# Nanobody mutations at a loop surface of human SCART1

The binder covered a patch of loops on a scavenger receptor cysteine-rich (SRCR) domain of human SCART1. This surface offered nonpolar side chains, a few basic residues and exposed backbone available for hydrogen bonding. All structures were computed models, and every binding outcome was predicted from them rather than measured.

Target sequence: LRLAYRHSTCDGVVLVRHHGAWGYVCNQEWTLAEASVVCRQLGCGPAVGAPKYVPLPGEMAQPWLHNVSCRGNESSLWECSLGSWCQSPCPHAWVVVALCS

Starting nanobody (VHH) sequence: QVQLVESGGGLVQAGGSLRLSCAASGSSFILATLGWYRQAPGKERELVAAINNYDFTRYADSVKGRFTISRDNAKNTVYLQMNSLKPEDTAVYYCNFKEYDSEGSYDNSKEYWGKGTPVTVSS

The predicted pose of the binder on its target:
Amino acid sequence: LRLAYRHSTCDGVVLVRHHGAWGYVCNQEWTLAEASVVCRQLGCGPAVGAPKYVPLPGEMAQPWLHNVSCRGNESSLWECSLGSWCQSPCPHAWVVVALCS
Amino acid sequence: QVQLVESGGGLVQAGGSLRLSCAASGSSFILATLGWYRQAPGKERELVAAINNYDFTRYADSVKGRFTISRDNAKNTVYLQMNSLKPEDTAVYYCNFKEYDSEGSYDNSKEYWGKGTPVTVSS
Repeated sequence: LRLAYRHSTCDGVVLVRHHGAWGYVCNQEWTLAEASVVCRQLGCGPAVGAPKYVPLPGEMAQPWLHNVSCRGNESSLWECSLGSWCQSPCPHAWVVVALCS
Repeated sequence: QVQLVESGGGLVQAGGSLRLSCAASGSSFILATLGWYRQAPGKERELVAAINNYDFTRYADSVKGRFTISRDNAKNTVYLQMNSLKPEDTAVYYCNFKEYDSEGSYDNSKEYWGKGTPVTVSS
């Protein structure tokens, strides 16, 4: 798990590693509950936002997760409901972000 | 409809600077990517720089450290500051704007291209 594409390790696009490759999370619903778990797992401050991120031309990453659901009090993303790991295309042009304080 | 108006091209000596502007009218920048592409005679159009709705940027390796993309959301304008220009930067530069609806639907995406602004860097 990491936050990428900004200069801070506590602000960026959520990337998960599966089968040796980094990939996106393409949840239709991504809330502060999920973002809080990500921020906590990474040792960052509290989550303050979960905006949509439209990938830039030439960015290559595959989707891995589509239905992550957290209560918000988990210690790691892996304790949330993850759904199936798959490379199905995202149903929309954006991917999930976590903004940690 | 979105209309793209480019400006700032021209002839410049090697080592000089130019600033390209591209004004987009008729849309917001909520979920969009904006960018500059270039095409030299006999070559394929290539990405020069791009900026997205979260202000992340990507540059072609050949321009990193010399070119800077930025935007002004209040004016719906994207800029390309080109410093330390080289003769190999000679090309027609195109503004590109790709937007999505608020849900990011691929089916409702629209892509727009400017007419291009020529840049010539003499040695």

Residues were numbered sequentially along each chain, not by an antibody numbering scheme. In the starting model, the binder's CDR2 loop lay against target Y5, R6 and P51–G58. CDR1 touched target K52 and V54, while CDR3 reached those two residues and target P91–W94. Each trial mutated the incumbent, the best design so far, and was compared with it.

## 1. A50→E/F56→L

In CDR2, A50 packed against target P57, and F56 against target Y5, R6 and Y53. The variant scored far below the incumbent and could not be placed confidently. A charged glutamate beside proline may have been unfavorable, but its effect could not be separated from that of the leucine.

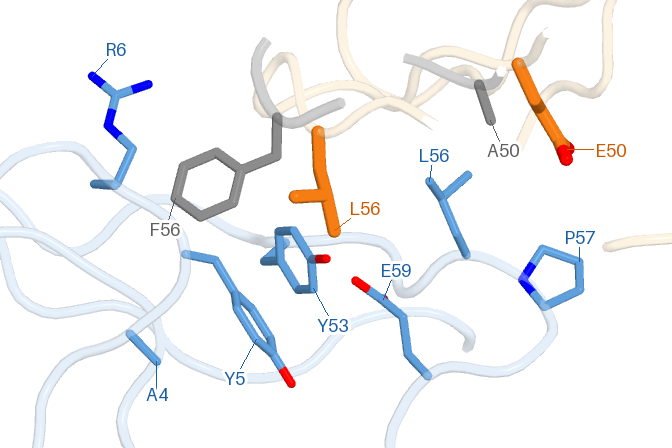
A50→E/F56→L near target Y5, R6, Y53 and P57, with old side chains gray, new ones orange and target residues blue. Only one of the repeated predictions is pictured each time, with dashes for its possible hydrogen bonds; some don't hold up in repeat predictions, and the text doesn't count them.

## 2. R58→I/Y100→R/G104→V

R58 in CDR2 touched target L56 and G58 and hydrogen-bonded to the target's P57 backbone. In CDR3, Y100 packed on target V54 and A93, and G104 made a backbone-to-backbone hydrogen bond with that alanine. The result was a predicted loss, with no reliable pose. Charge or branching beside the target's small A93 was a possible cause.

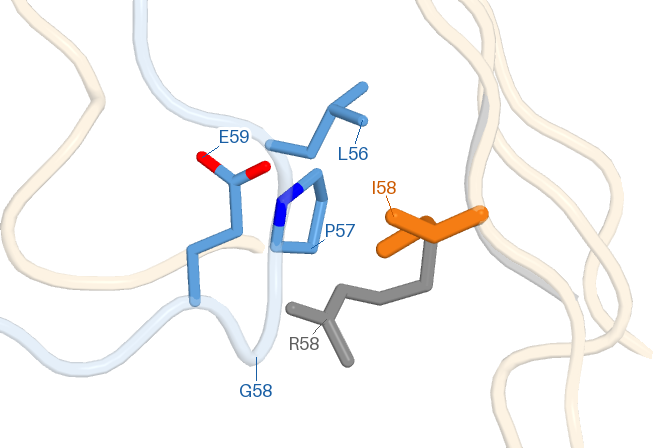
R58→I, overlaid on the earlier pose, beside target L56, P57 and G58.

## 3. N53→F

N53 in CDR2 hydrogen-bonded to the backbone of target K52 and V54 and also packed on the valine. The mutant ranked far lower, and its position on the target was uncertain. Phenylalanine is bulkier and lacks asparagine's amide, so it probably disrupted a close polar fit.

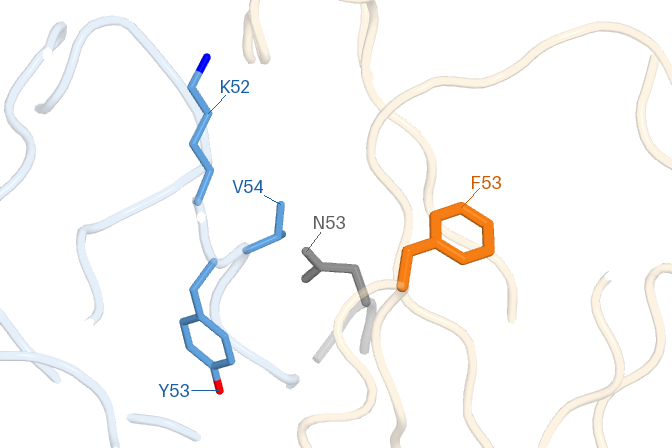
N53→F beside target K52, Y53 and V54.

## 4. R58→S/E103→Y

R58 lay along target L56–G58, and the backbone of E103 in CDR3 hydrogen-bonded to target W94. This pair was inferior by the score and gave no dependable complex. Tyrosine could in principle keep a backbone bond, so the earlier contacts did not identify a cause.

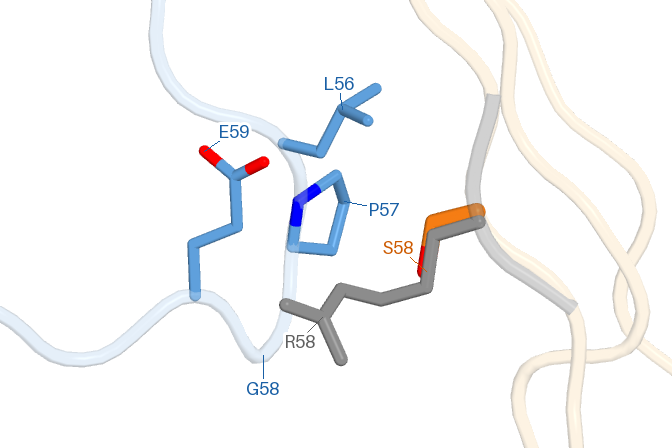
R58→S, overlaid on the earlier pose, near target L56–E59.

## 5. R58→A

This trial shortened R58 alone, the residue that touched target L56 and G58 and bonded to the target's P57 backbone. The variant scored about level with the incumbent, which was retained. A58 kept only the target L56 contact, and binder T33 lost its packing on target V54. The arginine's longer reach appeared dispensable in this background.

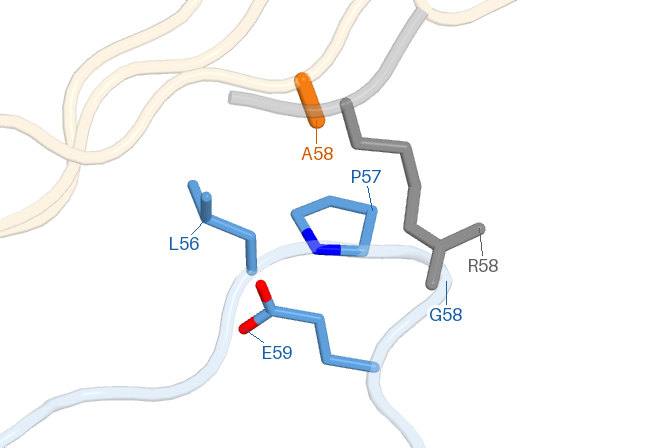
R58→A near target L56, P57 and G58.

## 6. L31→I/G104→N/Y106→R

L31 in CDR1 packed on target K52 and V54, and G104 bonded to the target's A93 backbone. Y106 in CDR3 covered target P91–A93 and hydrogen-bonded to the backbone of target H92. The combination ranked lower and lacked a trustworthy pose. Arginine may have suited the proline and alanine poorly, although no mutation was isolated.

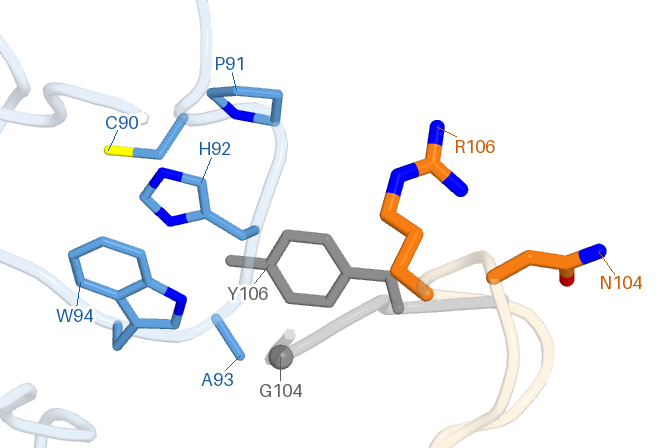
G104→N/Y106→R, overlaid on the earlier pose, against target C90–W94.

## 7. F56→I

The ring of F56 rested against target Y5, R6 and Y53. Its replacement scored above the incumbent and was carried forward. I56 retained target Y5 and R6 but no longer packed on target Y53. A compact hydrophobic side chain may have fitted well here, though the contacts alone did not explain the gain.

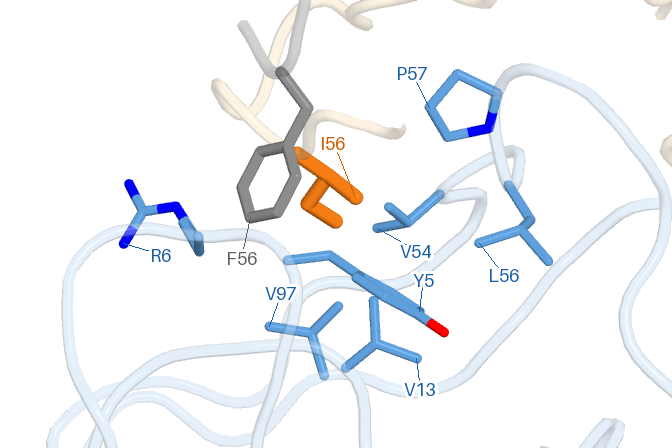
F56→I near target Y5, R6, V54 and L56.

## 8. I51→Q/T57→R/Y106→G

I51 and T57 in CDR2 had no steady target contacts, while Y106 now packed on target H92 and A93. A large predicted loss followed, with no convincing placement. Glycine removed the side chain used for that packing, and the CDR2 mutations may also have disturbed their loop.

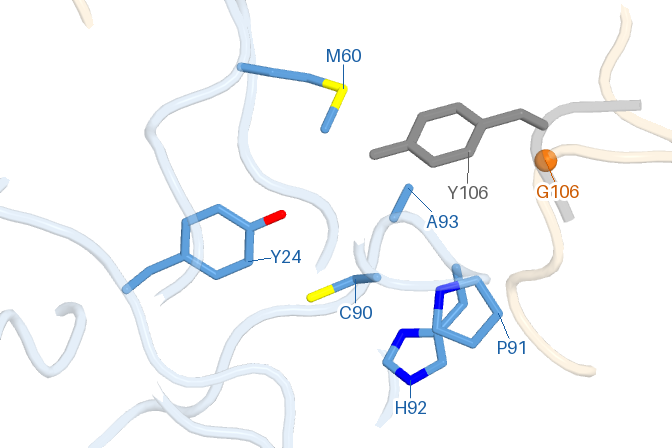
Y106→G, overlaid on the earlier pose, near target P91, H92 and A93.

## 9. D55→G/R58→A/Y106→F

D55 in CDR2 made no consistent target contact, R58 touched target L56, and Y106 touched target H92 and A93. The variant was far inferior by the score, and its binding mode was unresolved. Glycine might have loosened CDR2, but the responsible mutation remained unknown.

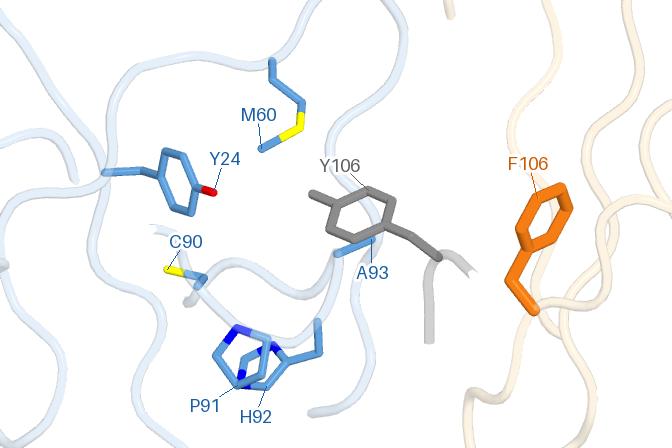
Y106→F, overlaid on the earlier pose, beside target C90–A93.

## 10. Y106→I

Y106, which packed on target H92 and A93, was mutated alone. The design scored below the incumbent. I106 kept both contacts and added target P91, while binder Y54 gained target L99. However, binder A50 left target P57, and the Y54 backbone lost its hydrogen bond to target R6. These shifts in CDR2 may have outweighed the added packing.

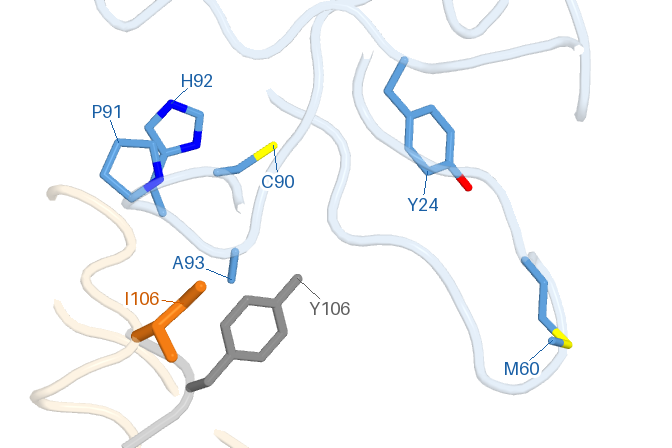
Y106→I against target P91, H92 and A93.

## 11. Y54→A/S105→E/Y106→F

Y54 in CDR2 packed on target P51 and bonded through its backbone to target R6. In CDR3, S105 had no steady contact, and Y106 lay on target H92 and A93. The variant ranked far lower, without a credible pose. Alanine may have given up the ring's packing without supplying another interaction, but the CDR3 mutations could also have contributed.

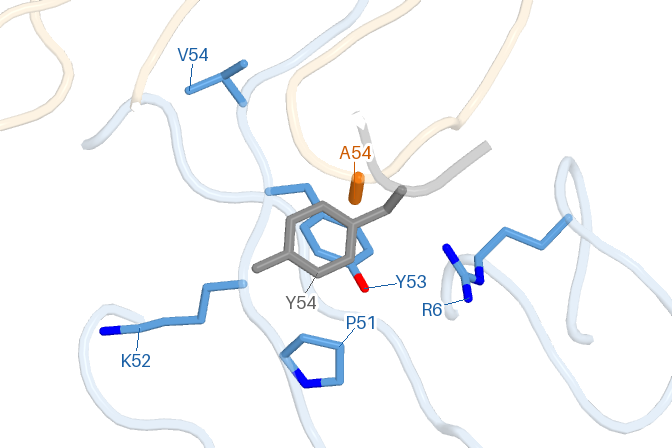
Y54→A near target R6, P51 and Y53.

## 12. Y54→W/Y100→H/E103→H

Y54 contacted target R6 and P51, Y100 packed on target A93, and the E103 backbone bonded to target W94. These mutations brought a large predicted loss and left the pose uncertain. Crowding by tryptophan and weaker packing by H100 were both plausible.

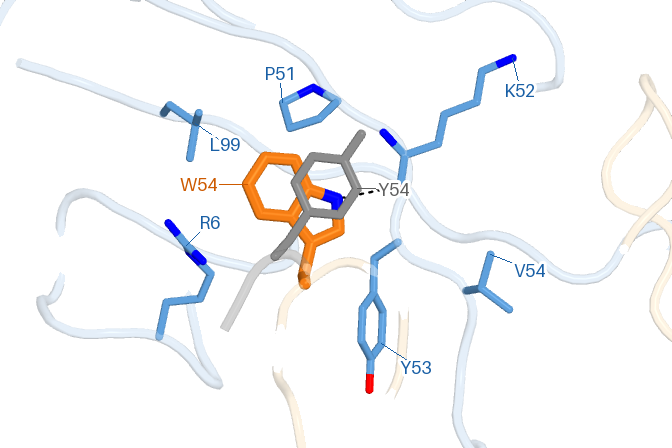
Y54→W near target R6, P51, Y53 and L99.

## 13. R58→A

The mutation from trial 5 was repeated in the I56 background, where R58 packed only on target L56. It ranked below the incumbent. A58 still touched that leucine, so the contacts offered no clear explanation. The cost of shortening this side chain apparently depended on its neighbors.

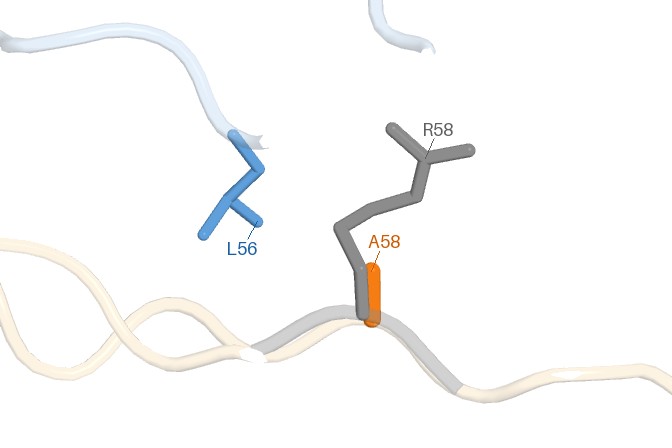
R58→A beside target L56, with the old binder overlaid on the new pose.

## 14. I56→Q/Y100→S/G104→Y

I56 packed on target Y5 and R6, while Y100 and the G104 backbone both met target A93. The variant scored far below the incumbent, and no reliable complex emerged. Two packing residues became small or more polar and a glycine became bulky, any of which could have spoiled the fit.

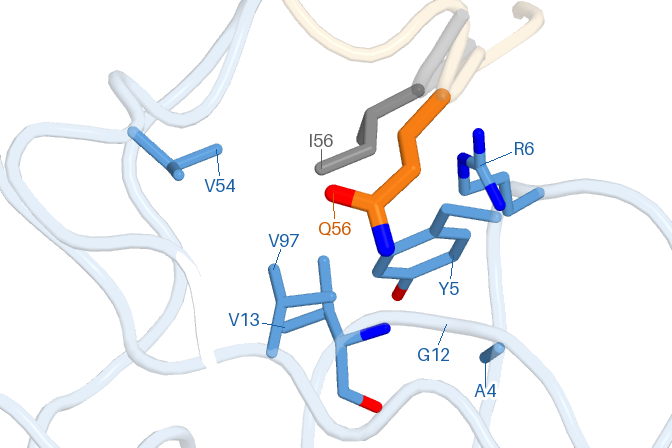
I56→Q, overlaid on the earlier pose, near target Y5, R6 and V13.

## 15. R58→W

R58, in contact with target L56, was replaced by a large aromatic residue. The outcome was a predicted loss. W58 packed on target P57, G58 and E59 but not on target L56, and that more polar stretch may have been a poorer seat for the indole ring.

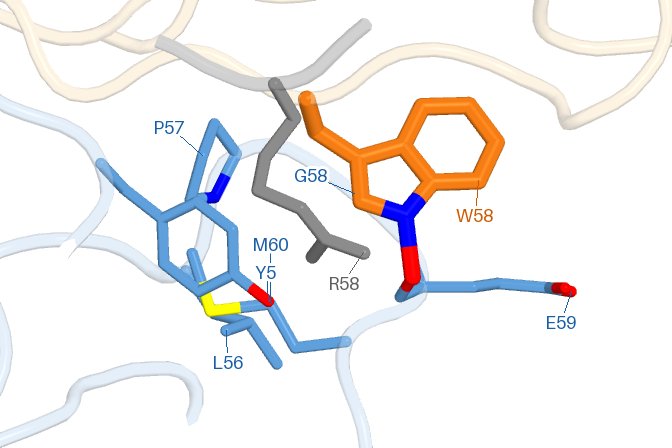
R58→W along target L56–E59.

## 16. Y54→D/I56→F/R58→W

Y54 bonded through its backbone to target R6 and packed on target P51. I56 touched target Y5 and R6, and R58 touched target L56. The combination was superior by the score and became the incumbent.

D54 formed a salt bridge with target R6, and the restored F56 packed on target R6, H7 and Y53. W58 now covered target L56 and P57. Binder Y106 gained a backbone-to-backbone bond with target P91, while binder A50 lost target P57. Charge pairing and a more hydrophobic seat for the tryptophan probably helped, but no single mutation could be credited. The gain came even though isoleucine had been favored at 56, and tryptophan disfavored at 58, when each was tried alone.

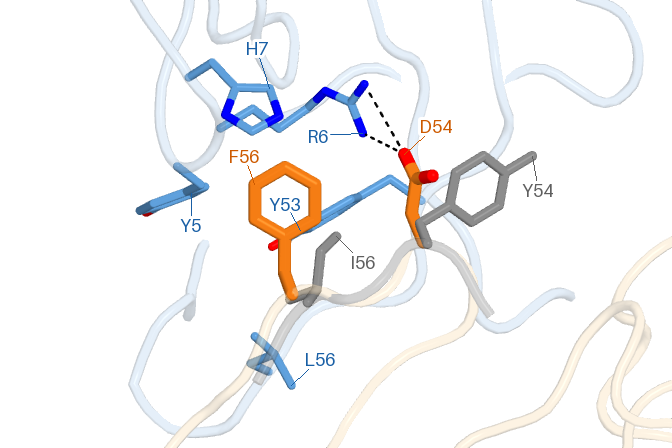
Y54→D/I56→F near target R6, H7 and Y53, with the old binder overlaid on the new pose.

## 17. I51→L/Y106→I

I51 only grazed target L56, whereas Y106 packed on target P91–A93 and shared a backbone bond with the proline. The variant ranked higher and was adopted. Both new residues kept their predecessors' contacts, and binder T33 regained packing on target V54. A subtle adjustment of the loops was possible. Because Y106→I had scored lower in trial 10, its value here may have depended on L51 or on the remodeled CDR2.

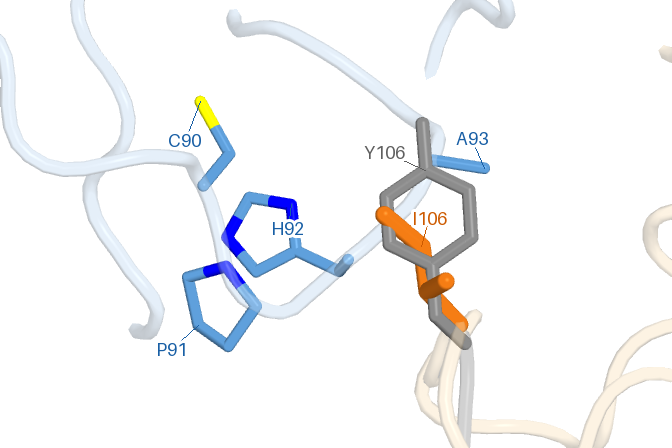
Y106→I beside target C90, P91, H92 and A93.

## The best design and the target's preferences

The design from trial 17 was the best overall. It carried I51→L/Y54→D/R58→W/Y106→I and scored far above the starting nanobody, although confidence in its modeled interface was only moderate.

Final sequence: QVQLVESGGGLVQAGGSLRLSCAASGSSFILATLGWYRQAPGKERELVAALNNDDFTWYADSVKGRFTISRDNAKNTVYLQMNSLKPEDTAVYYCNFKEYDSEGSIDNSKEYWGKGTPVTVSS

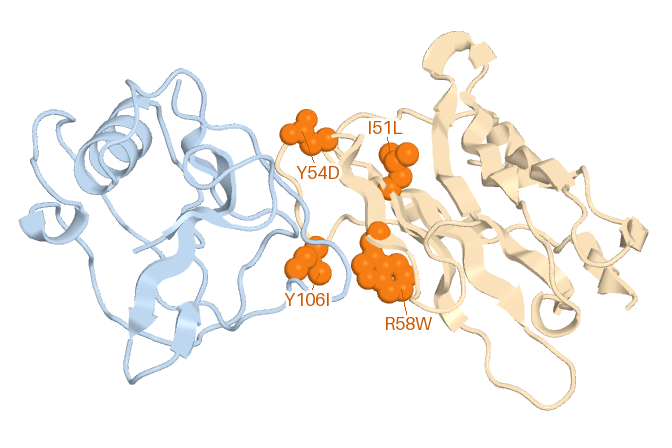
The final complex, with the target pale blue, the binder pale orange and side chains that differ from the start shown as orange spheres.

The predictions favored a polar center flanked by hydrophobic packing. Binder N52 and N53 hydrogen-bonded to the target backbone at V54, with N53 also reaching target K52, and binder L31 and T33 packed on those two target residues. An acidic residue at binder 54 paired with target R6, and was favored together with phenylalanine at 56 and tryptophan at 58, the latter over target L56 and P57.

In CDR3, the favored design used the backbone of S102, E103, G104 and I106 to bond with target K52, W94, A93 and P91, respectively. Binder Y100 packed on target A93, and a hydrophobic residue at 106 covered target P91–A93.

The clearest change to avoid was a bulky nonpolar residue in place of binder N53. Replacing binder Y100 or G104, or putting a polar residue at 56, also accompanied predicted losses, though only in combinations. Preferences at binder 56, 58 and 106 varied with the rest of the design, so the predictions favored judging those positions together with their neighbors.